# Stepwise substitutions in an antibody Fv against a bacterial carboxymuconolactone decarboxylase-like domain-containing protein

Target sequence: MGEQTALNQKRMELLKKFRSAAPDFMAAEFGVLQKVYSEGALAVKVKRLMSLAIALRAGCINCILSQTQYALDAGATREEILETIEVVVAMSGTTGIAESLRVIEYLDEQGKL

Starting Fv: VH: DVQLQESGPSLVKPSQTLSLTCSVTGDSITIDLLSWIRKFPGNRLEYMGYVDTSGGRNYNPSLKSRISITRDTSKNQYYLDLNSVTTEDTATYYCANLLLGYWGQGTLVTVSA VL: DIVLTQSPATLSVTPGNSVSLSCRASQSTEYLFHWYQQKSHESPRLLIKADTQRVSGIPSRFSGSGSGTDFTLSINSVETEDFGMYFCQQEGPTRSTFGGGTKLEIK

Co-folded model of the target and the binder:
């Protein structure tokens, strides 16, 4: 199992534990996510790519991995993910490149680079 | 408390559109998300999709080309339209809010020539 | 989507005996897993939420166990009112999936 894939599996495990430990609070937070990530004026795919860009700008490892996978799940192509990274680099320079290497490795591990 | 009630025809002919209404009644509670779920003969449940109070929606991909879930906020009603039905669409149809645990009583719709 | 496989499809039991119902998910997720009971002519009733947590008001003879991909609903000392259908549900990011159900019937 690749390194980024293993980190994402750990994230999933721990997030489920958090949801179980604080079910009422996390159910409310989950409800917000369901409202945000529904088809509306923006397609869900577009919203997931926006979320990936925000995660890359923040440098949040767990967020980068989850939003990359959520973008793939929403039908984002390799090309769309790479263009999203280009936007991040335009706004963030070398830091954007460095953070985006995690996306590159994750996609390579999934056979989607 | 909140009550959900499905209504609509119990018999629909193949190739026609199945149309159901979910009426929401009760005190003070707002249904954030309204889902449609169906139970086939043989007791299998299938999640069909949802609509939220802002008109955002998510549909089961297996139904995506045939399904529409809409709402009329002035009547506190939600609608399911399923196009081009076949006998395989015979099921008991429920409206529900799964986060709050509210389910309608269900309505049996038979698709038959 | 996550596929949920419930087994057995039918389980016959004499009241007073204990049973276990199985639900297997095709992969693990970061979302919650639930168990429902549905008696004839009724809507589904939530029994166990968040993998293993018995819902308030549900008798203590019901318990949930398991994690990851393998989940079990146990009923100690089955009572006559327990007969009916049992479903597992896996939450996803936007929609849920359900298992095919286990019918619990009198032996």
């Amino acid at each position: 199992m690749g390194e980024q894939t293993a980190l994402n599996q750990k994230r999933m495990e721990l997030l489920k534990k958090f949801r179980s430990a604080a079910p009422d609070f996390m159910a409310a937070e989950f409800g917000v996510l369901q409202k945000v990530y529904s088809e509306g004026a923006l397609a869900v795919k577009v919203k997931r790519l926006m979320s990936l860009a925000i995660a890359l700008r923040a440098g949040c490892i767990n967020c980068i991995l989850s939003q990359t996978q959520y973008a793939l799940d929403a039908g984002a192509t390799r090309e769309e993910i790479l263009e999203t990274i280009e936007v991040v680099v335009a706004m963030s320079g070398t830091t954007g490149i460095a953070e985006s290497l995690r996306v590159i490795e994750y996609l390579d591990e999934q056979g989607k680079l | 408390d909140v009550q959900l009630q499905e209504s609509g025809p119990s018999l629909v002919k193949p190739s026609q559109t199945l149309s159901l209404t979910c009426s929401v009644t009760g005190d003070s509670i707002t249904i954030d998300l309204l889902s449609w779920i169906r139970k086939f003969p043989g007791n299998r449940l299938e999640y069909m999709g949802y609509v939220d109070t802002s008109g955002g929606r998510n549909y089961n991909p297996s139904l995506k080309s045939r399904i529409s879930i809409t709402r009329d906020t002035s009547k506190n009603q939600y609608y399911l339209d399923l196009n081009s039905v076949t006998t395989e669409d015979t099921a008991t149809y429920y409206c529900a809010n799964l986060l709050l645990g509210y389910w309608g009583q269900g309505t049996l719709v038979t698709v038959s020539a | 989507d996550i596929v949920l496989t419930q087994s057995p499809a039918t389980l016959s039991v004499t009241p007073g005996n204990s049973v276990s119902l199985s639900c297997r998910a095709s992969q693990s997720t970061e979302y919650l897993f639930h168990w429902y009971q549905q008696k004839s002519h009724e809507s589904p009733r939530l029994l166990i939420k968040a993998d293993t947590q018995r819902v308030s008001g549900i008798p203590s003879r019901f318990s949930g166990s398991g994690s990851g991909t393998d989940f079990t609903l146990s009923i100690n000392s089955v009572e006559t009112e327990d007969f009916g259908m049992y479903f597992c549900q896996q939450e996803g990011p936007t929609r849920s999936t359900f298992g095919g159900g286990t019918k619990l019937e009198i032996k």

The site on the target was largely helical, comprising a stretch from Gln9 to Lys35 together with Val44, Arg48, Tyr70 and Asp73, and also took in a loop at Tyr37, Ser38 and Glu39. VL initially faced Arg11, Met12, Leu15, Lys16, Arg19, Phe30 and Tyr70, while VH lay mainly against Gln34, Lys35 and the loop.

All structures and changes in binding described here were computed, and none was measured. Antibody residues are labelled VH or VL and numbered sequentially along each chain; unlabelled residues belong to the target. Each step was compared with the parent sequence, meaning the best design up to that point.

## Step 1. VL Glu30Gly

VL Glu30Gly was predicted to weaken binding. In CDR-L1, the glutamate had formed a salt bridge with Arg11, packed against Met12 and Leu15, and hydrogen-bonded to Tyr70 and, through its backbone, Arg19. The variant could not be placed reliably, but glycine would necessarily forfeit the side-chain interactions.

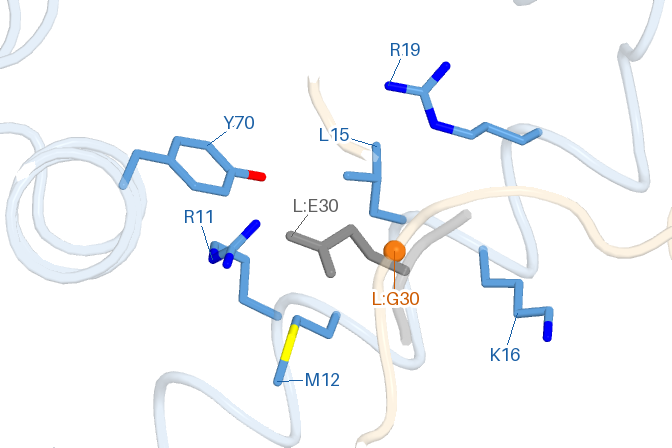
VL Glu30Gly near Arg11, Met12, Leu15 and Tyr70, with the old side chain gray, the new one orange and target residues blue. Only one of the repeated predictions is pictured each time, with dashes for its possible hydrogen bonds; the text follows the consensus of the predictions, so the two can differ.

## Step 2. VH Leu99Phe and VL Ser28Arg

The variant combining VH Leu99Phe and VL Ser28Arg was expected to be a weaker binder. The CDR-H3 leucine had rested on Phe30, and the CDR-L1 serine had grazed Met12. Both replacements were larger, but without a dependable model neither could be singled out.

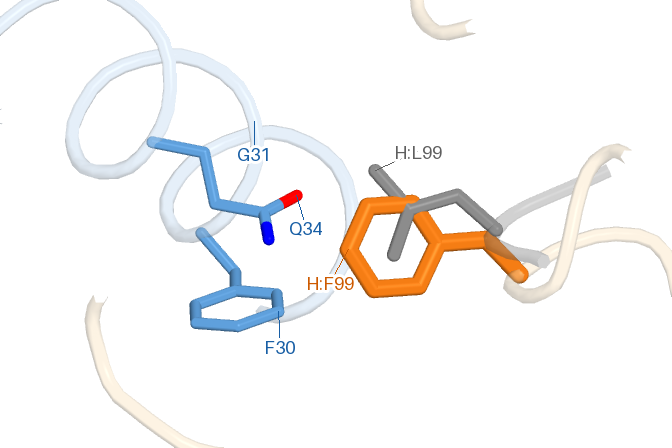
VH Leu99Phe beside Phe30, Gly31 and Gln34.

## Step 3. VH Gly55Ser

With VH Gly55Ser, predicted binding weakened. This CDR-H2 glycine had only brushed Glu39, and the variant's position was uncertain, so contacts offered no explanation. The loop may have needed glycine's backbone freedom.

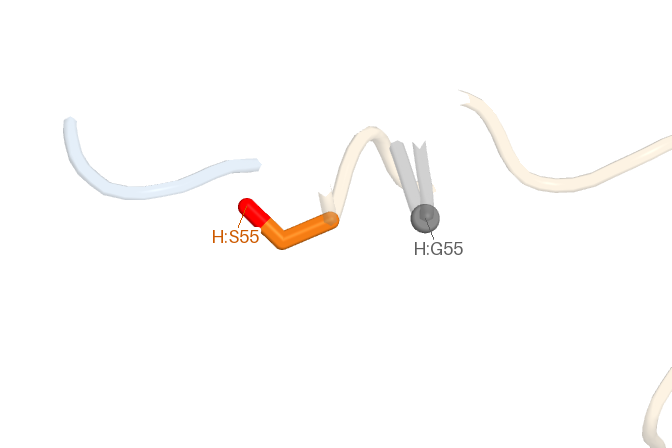
VH Gly55Ser, with no target residue near enough to be drawn.

## Step 4. VH Asn58Arg

VH Asn58Arg was predicted to weaken binding greatly. The CDR-H2 asparagine had hydrogen-bonded to the Tyr37 backbone and lain against Ser38. No trustworthy complex emerged, although a long, charged side chain would plausibly struggle to reproduce that short-range bond.

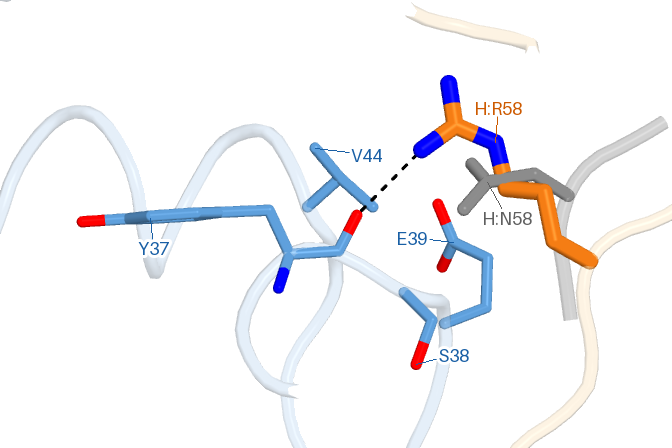
VH Asn58Arg near Tyr37, Ser38, Glu39 and Val44.

## Step 5. VH Gly56Tyr

A much weaker binder was expected from VH Gly56Tyr. The glycine had lightly touched Ser38 and Glu39. The variant had no well-defined placement; an aromatic ring may have crowded the target loop or distorted CDR-H2.

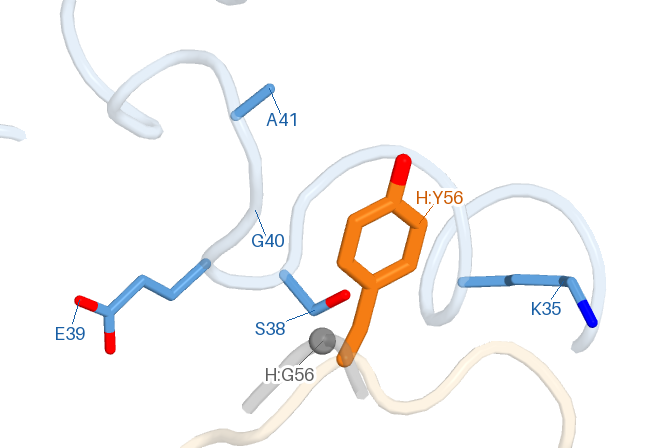
VH Gly56Tyr near Lys35, Ser38 and Glu39.

## Step 6. VL Glu91Gln and VL Thr94Ser

Together, VL Glu91Gln and VL Thr94Ser in CDR-L3 were predicted to strengthen binding, and both entered the parent sequence. VL Gln91 still packed against Phe30, where a neutral amide may have been easier to bury than a carboxylate. VL Thr94 had hydrogen-bonded through its backbone to Gln34, whereas the serine bonded to the Tyr37 backbone.

Nearby, VL Tyr31 lost its packing against Arg19 and Phe30 and its bond to Tyr70. In exchange, VL Leu32 reached Phe30, VL Asp51 formed a salt bridge with Arg19, and the VL Thr29 backbone bonded to Lys16. The contributions of the two substitutions could not be separated.

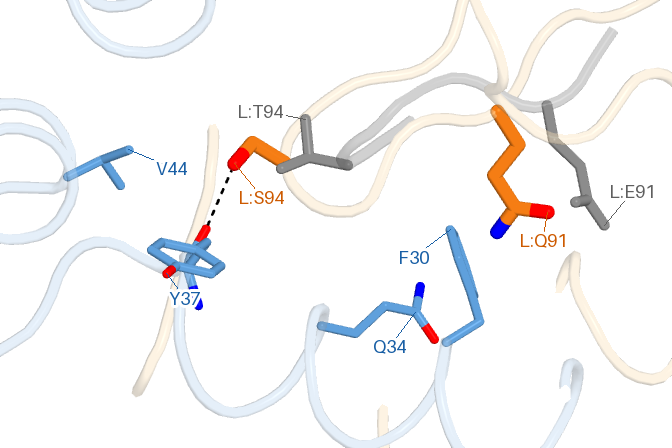
VL Glu91Gln and VL Thr94Ser with Phe30, Gln34, Tyr37 and Val44.

## Step 7. VL Pro93Asn

VL Pro93Asn was expected to give a far weaker binder. The proline had nestled against Phe30, Leu33 and Gln34. The variant could not be modelled with confidence, but asparagine probably sacrificed both a nonpolar contact surface and a constraint on CDR-L3.

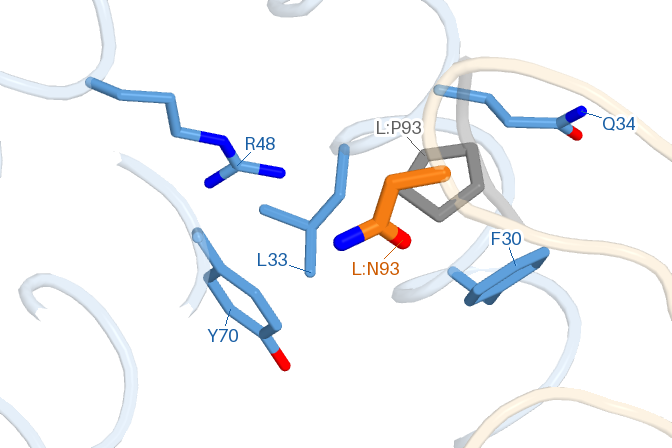
VL Pro93Asn near Phe30, Leu33 and Gln34.

## Step 8. VL Ser28Asn and VL Glu30Asp

Stronger binding was predicted for VL Ser28Asn with VL Glu30Asp, and the pair was carried forward. Where serine had skimmed Met12, VL Asn28 packed against it and hydrogen-bonded to Glu13 and Lys16. VL Asp30 kept the glutamate's interactions, including the Arg11 salt bridge, and added packing against Tyr70. The VL Gly68 backbone also bonded to Lys16. Either substitution could have supplied the gain.

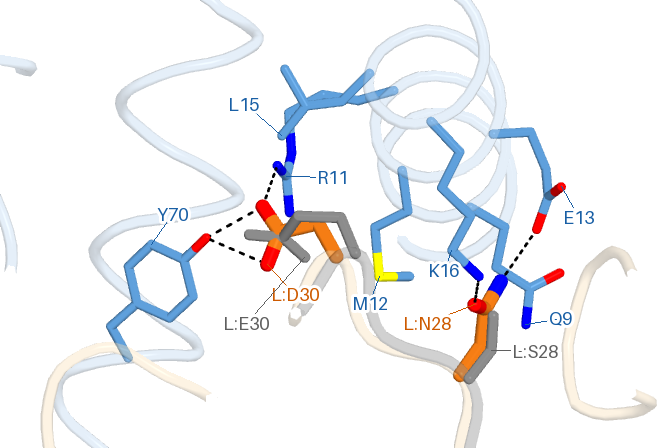
VL Ser28Asn and VL Glu30Asp with Arg11, Met12, Glu13, Lys16 and Tyr70.

## Step 9. VL Ser94Lys

VL Ser94Lys was predicted to weaken binding sharply. The bond to the Tyr37 backbone disappeared, and the lysine merely grazed Asp73 and Ala74 without forming a salt bridge. VL Pro93 also lost Gln34, although VL Asn28 gained a bond to Gln9. A small hydroxyl side chain appeared to suit this position better than a long one.

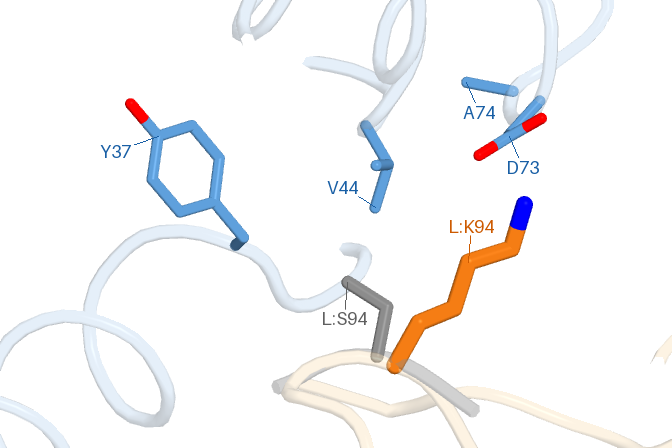
VL Ser94Lys near Tyr37, Val44, Asp73 and Ala74.

## Step 10. VL Asp30Glu and VL Gln53Thr

The combination of VL Asp30Glu and VL Gln53Thr was expected to be a weaker binder. Glutamate retained the Arg11 salt bridge but gave up the packing against Tyr70. In CDR-L2, glutamine had rested on Pro23, whereas the shorter threonine made no lasting contact. Either loss may have mattered, and new contacts between VL Asn28 and Gln9 did not compensate.

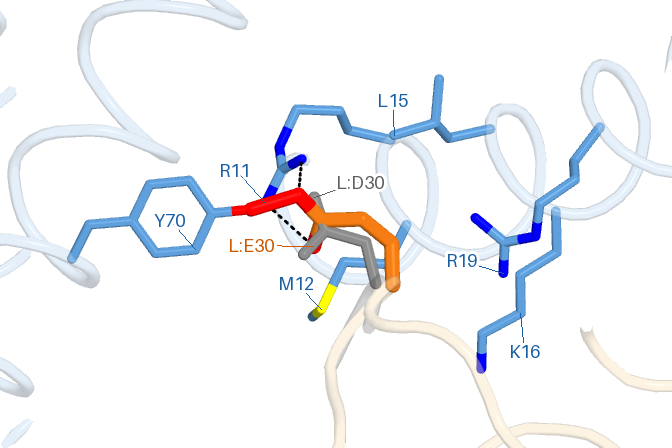
VL Asp30Glu with Arg11, Met12, Leu15 and Tyr70.

## Step 11. VL Asp30Ile and VL Leu32Gly

Introducing VL Asp30Ile and VL Leu32Gly caused a large predicted loss of binding, and no reliable complex was obtained. Isoleucine could not supply the aspartate's charge for Arg11, and glycine removed the side chain that had packed against Arg19 and Phe30. Their individual costs remained unresolved.

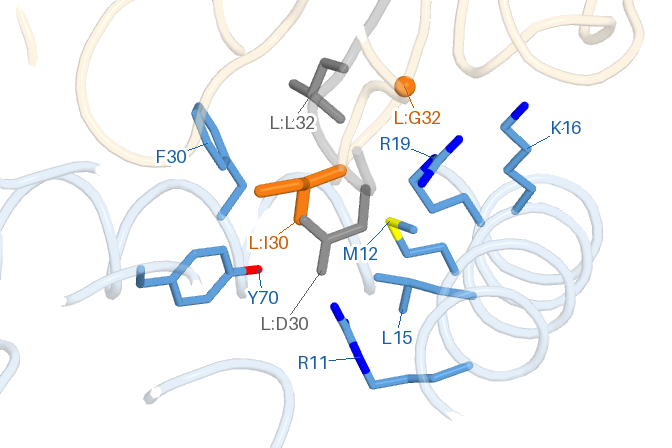
VL Asp30Ile and VL Leu32Gly near Arg11, Arg19, Phe30 and Tyr70.

## Step 12. VH Tyr50Asn and VL Ser94Tyr

VH Tyr50Asn with VL Ser94Tyr was expected to be a much weaker binder. VH Tyr50 had bonded to the Gln34 backbone and packed against Ser38, while asparagine held no stable contact. VL Tyr94 packed against Tyr37 and Val44 in place of the serine's hydrogen bond. VH Asn58 switched from the Tyr37 backbone to that of Glu39, and VL Pro93 lost Gln34. Despite new bonds from VH Asp52 to Ser38 and VL Asn28 to Gln9, the pair seemed to disrupt recognition of the target backbone.

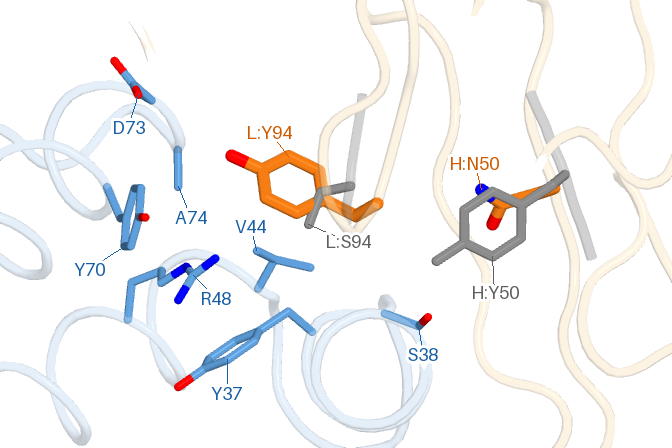
VH Tyr50Asn and VL Ser94Tyr near Tyr37, Ser38 and Val44.

## Step 13. VL Thr29Ser

VL Thr29Ser left predicted binding essentially unchanged and was not kept. The threonine's backbone bond to Lys16 gave way to light contact with Met12 and Lys16, suggesting that this bond contributed little.

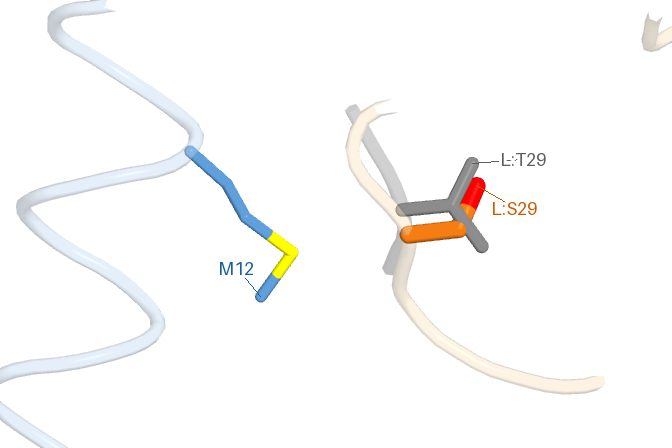
VL Thr29Ser beside Met12.

## Step 14. VH Leu33Val

VH Leu33Val was predicted to strengthen binding and joined the parent sequence. Both residues packed against Gln34 from CDR-H1, so the benefit may have been indirect, with the shorter valine letting its neighbours settle. VH Asp32 gained a salt bridge with Lys35, VH Leu99 packed against Phe30, and VL Arg95 bonded to the Asp73 backbone, while VL Gly68 lost its bond to Lys16.

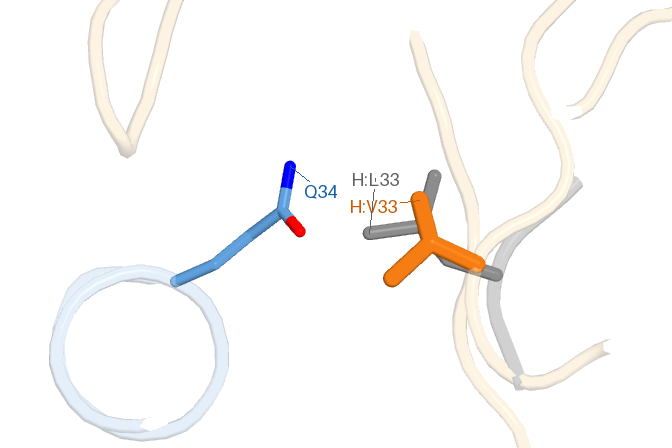
VH Leu33Val beside Gln34.

## Step 15. VH Asp52His

The VH Asp52His variant was expected to be a stronger binder and became the parent sequence. In CDR-H2, histidine kept the aspartate's packing against Lys35 but not its salt bridge. The salt bridge from VH Asp32 to Lys35 also disappeared, VH Ser54 went from hydrogen bonding to packing against that lysine, and VH Asn58 gained packing against Ser38. These contacts did not clearly explain the gain, though close packing may have been worth more here than charge pairing.

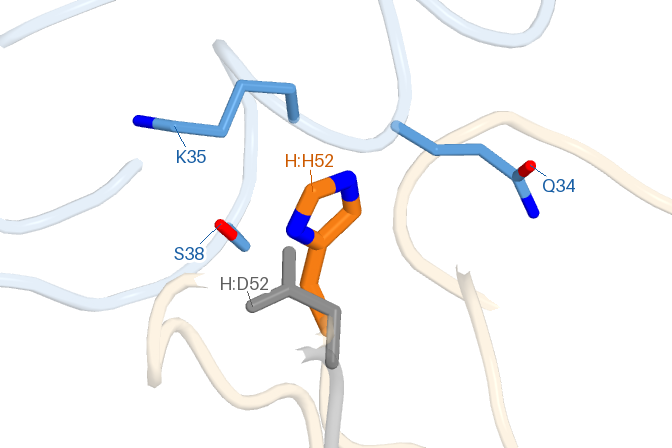
VH Asp52His with Gln34, Lys35 and Ser38.

## Step 16. VH Leu99Val and VL Gly92Ser

No appreciable change in binding was predicted for VH Leu99Val with VL Gly92Ser, and neither was retained. Valine packed against Phe30, whereas leucine in this parent had only brushed Ala27 and Phe30. VL position 92 stayed in marginal contact with Phe30, and VL Gln53 lost Pro23. Small gains and losses may have cancelled.

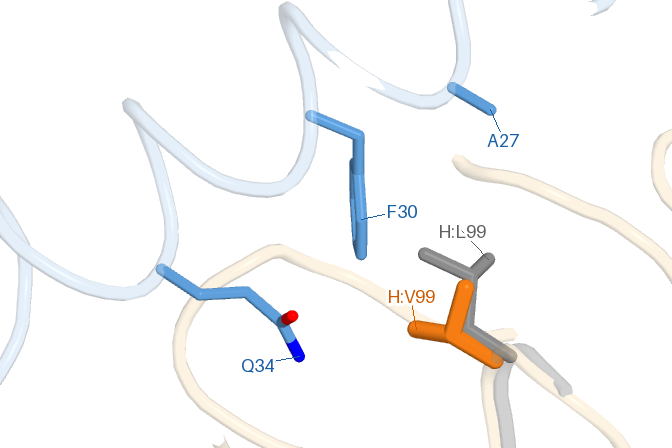
VH Leu99Val near Ala27, Phe30 and Gln34.

## Step 17. VH Arg57Val

VH Arg57Val was expected to bind about as well as the parent sequence, which stayed in place. Both residues formed a backbone-to-backbone hydrogen bond with Glu39, which probably explained why the positive charge was dispensable.

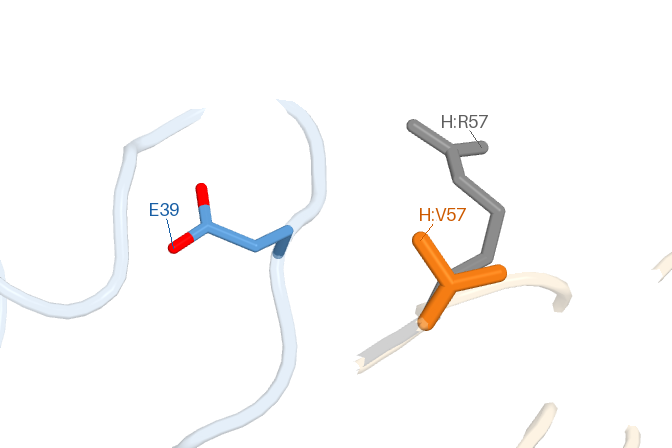
VH Arg57Val beside Glu39.

## Final design and preferences of the target

The best design was that of step 15, carrying VH Leu33Val and Asp52His and VL Ser28Asn, Glu30Asp, Glu91Gln and Thr94Ser. It was expected to be a far stronger binder than the starting Fv, and its interface was modelled with confidence.

Final Fv: VH: DVQLQESGPSLVKPSQTLSLTCSVTGDSITIDVLSWIRKFPGNRLEYMGYVHTSGGRNYNPSLKSRISITRDTSKNQYYLDLNSVTTEDTATYYCANLLLGYWGQGTLVTVSA VL: DIVLTQSPATLSVTPGNSVSLSCRASQNTDYLFHWYQQKSHESPRLLIKADTQRVSGIPSRFSGSGSGTDFTLSINSVETEDFGMYFCQQQGPSRSTFGGGTKLEIK

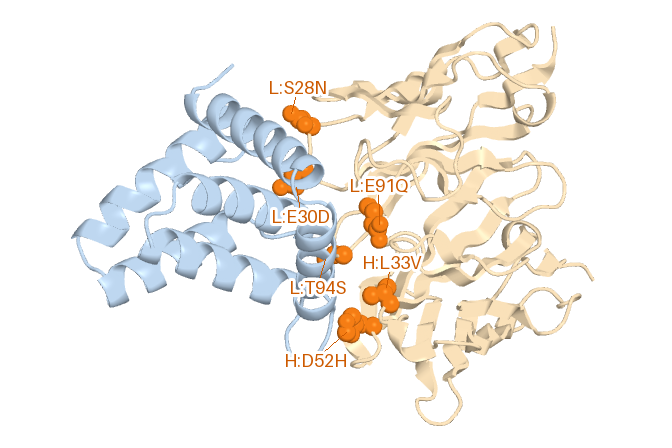
The final complex, with the target pale blue, the Fv pale orange and side chains that differ from the start as orange spheres.

Around Arg11, Met12 and Tyr70, the predictions favored an acidic residue at VL 30, with aspartate alongside VL Asn28 the best pairing tried. Arg19 was met by VL Asp51 and VL Leu32. Phe30 and its surroundings favored uncharged packing from VL Leu32, Gln91 and Pro93, although only the proline was tested alone.

At Gln34 and Lys35, the predictions favored a compact valine at VH 33 and histidine over aspartate at VH 52. The target backbone from Gln34 to Glu39 was held by hydrogen bonds from VH Tyr50, VH Asn58, VL Ser94 and the main chain of VH 57, whose side chain could be arginine or valine. The predictions argued against removing the acid at VL 30, replacing VL Pro93 with asparagine, adding side chains at VH Gly55 or Gly56, and placing long or bulky residues at VH 58 or VL 94.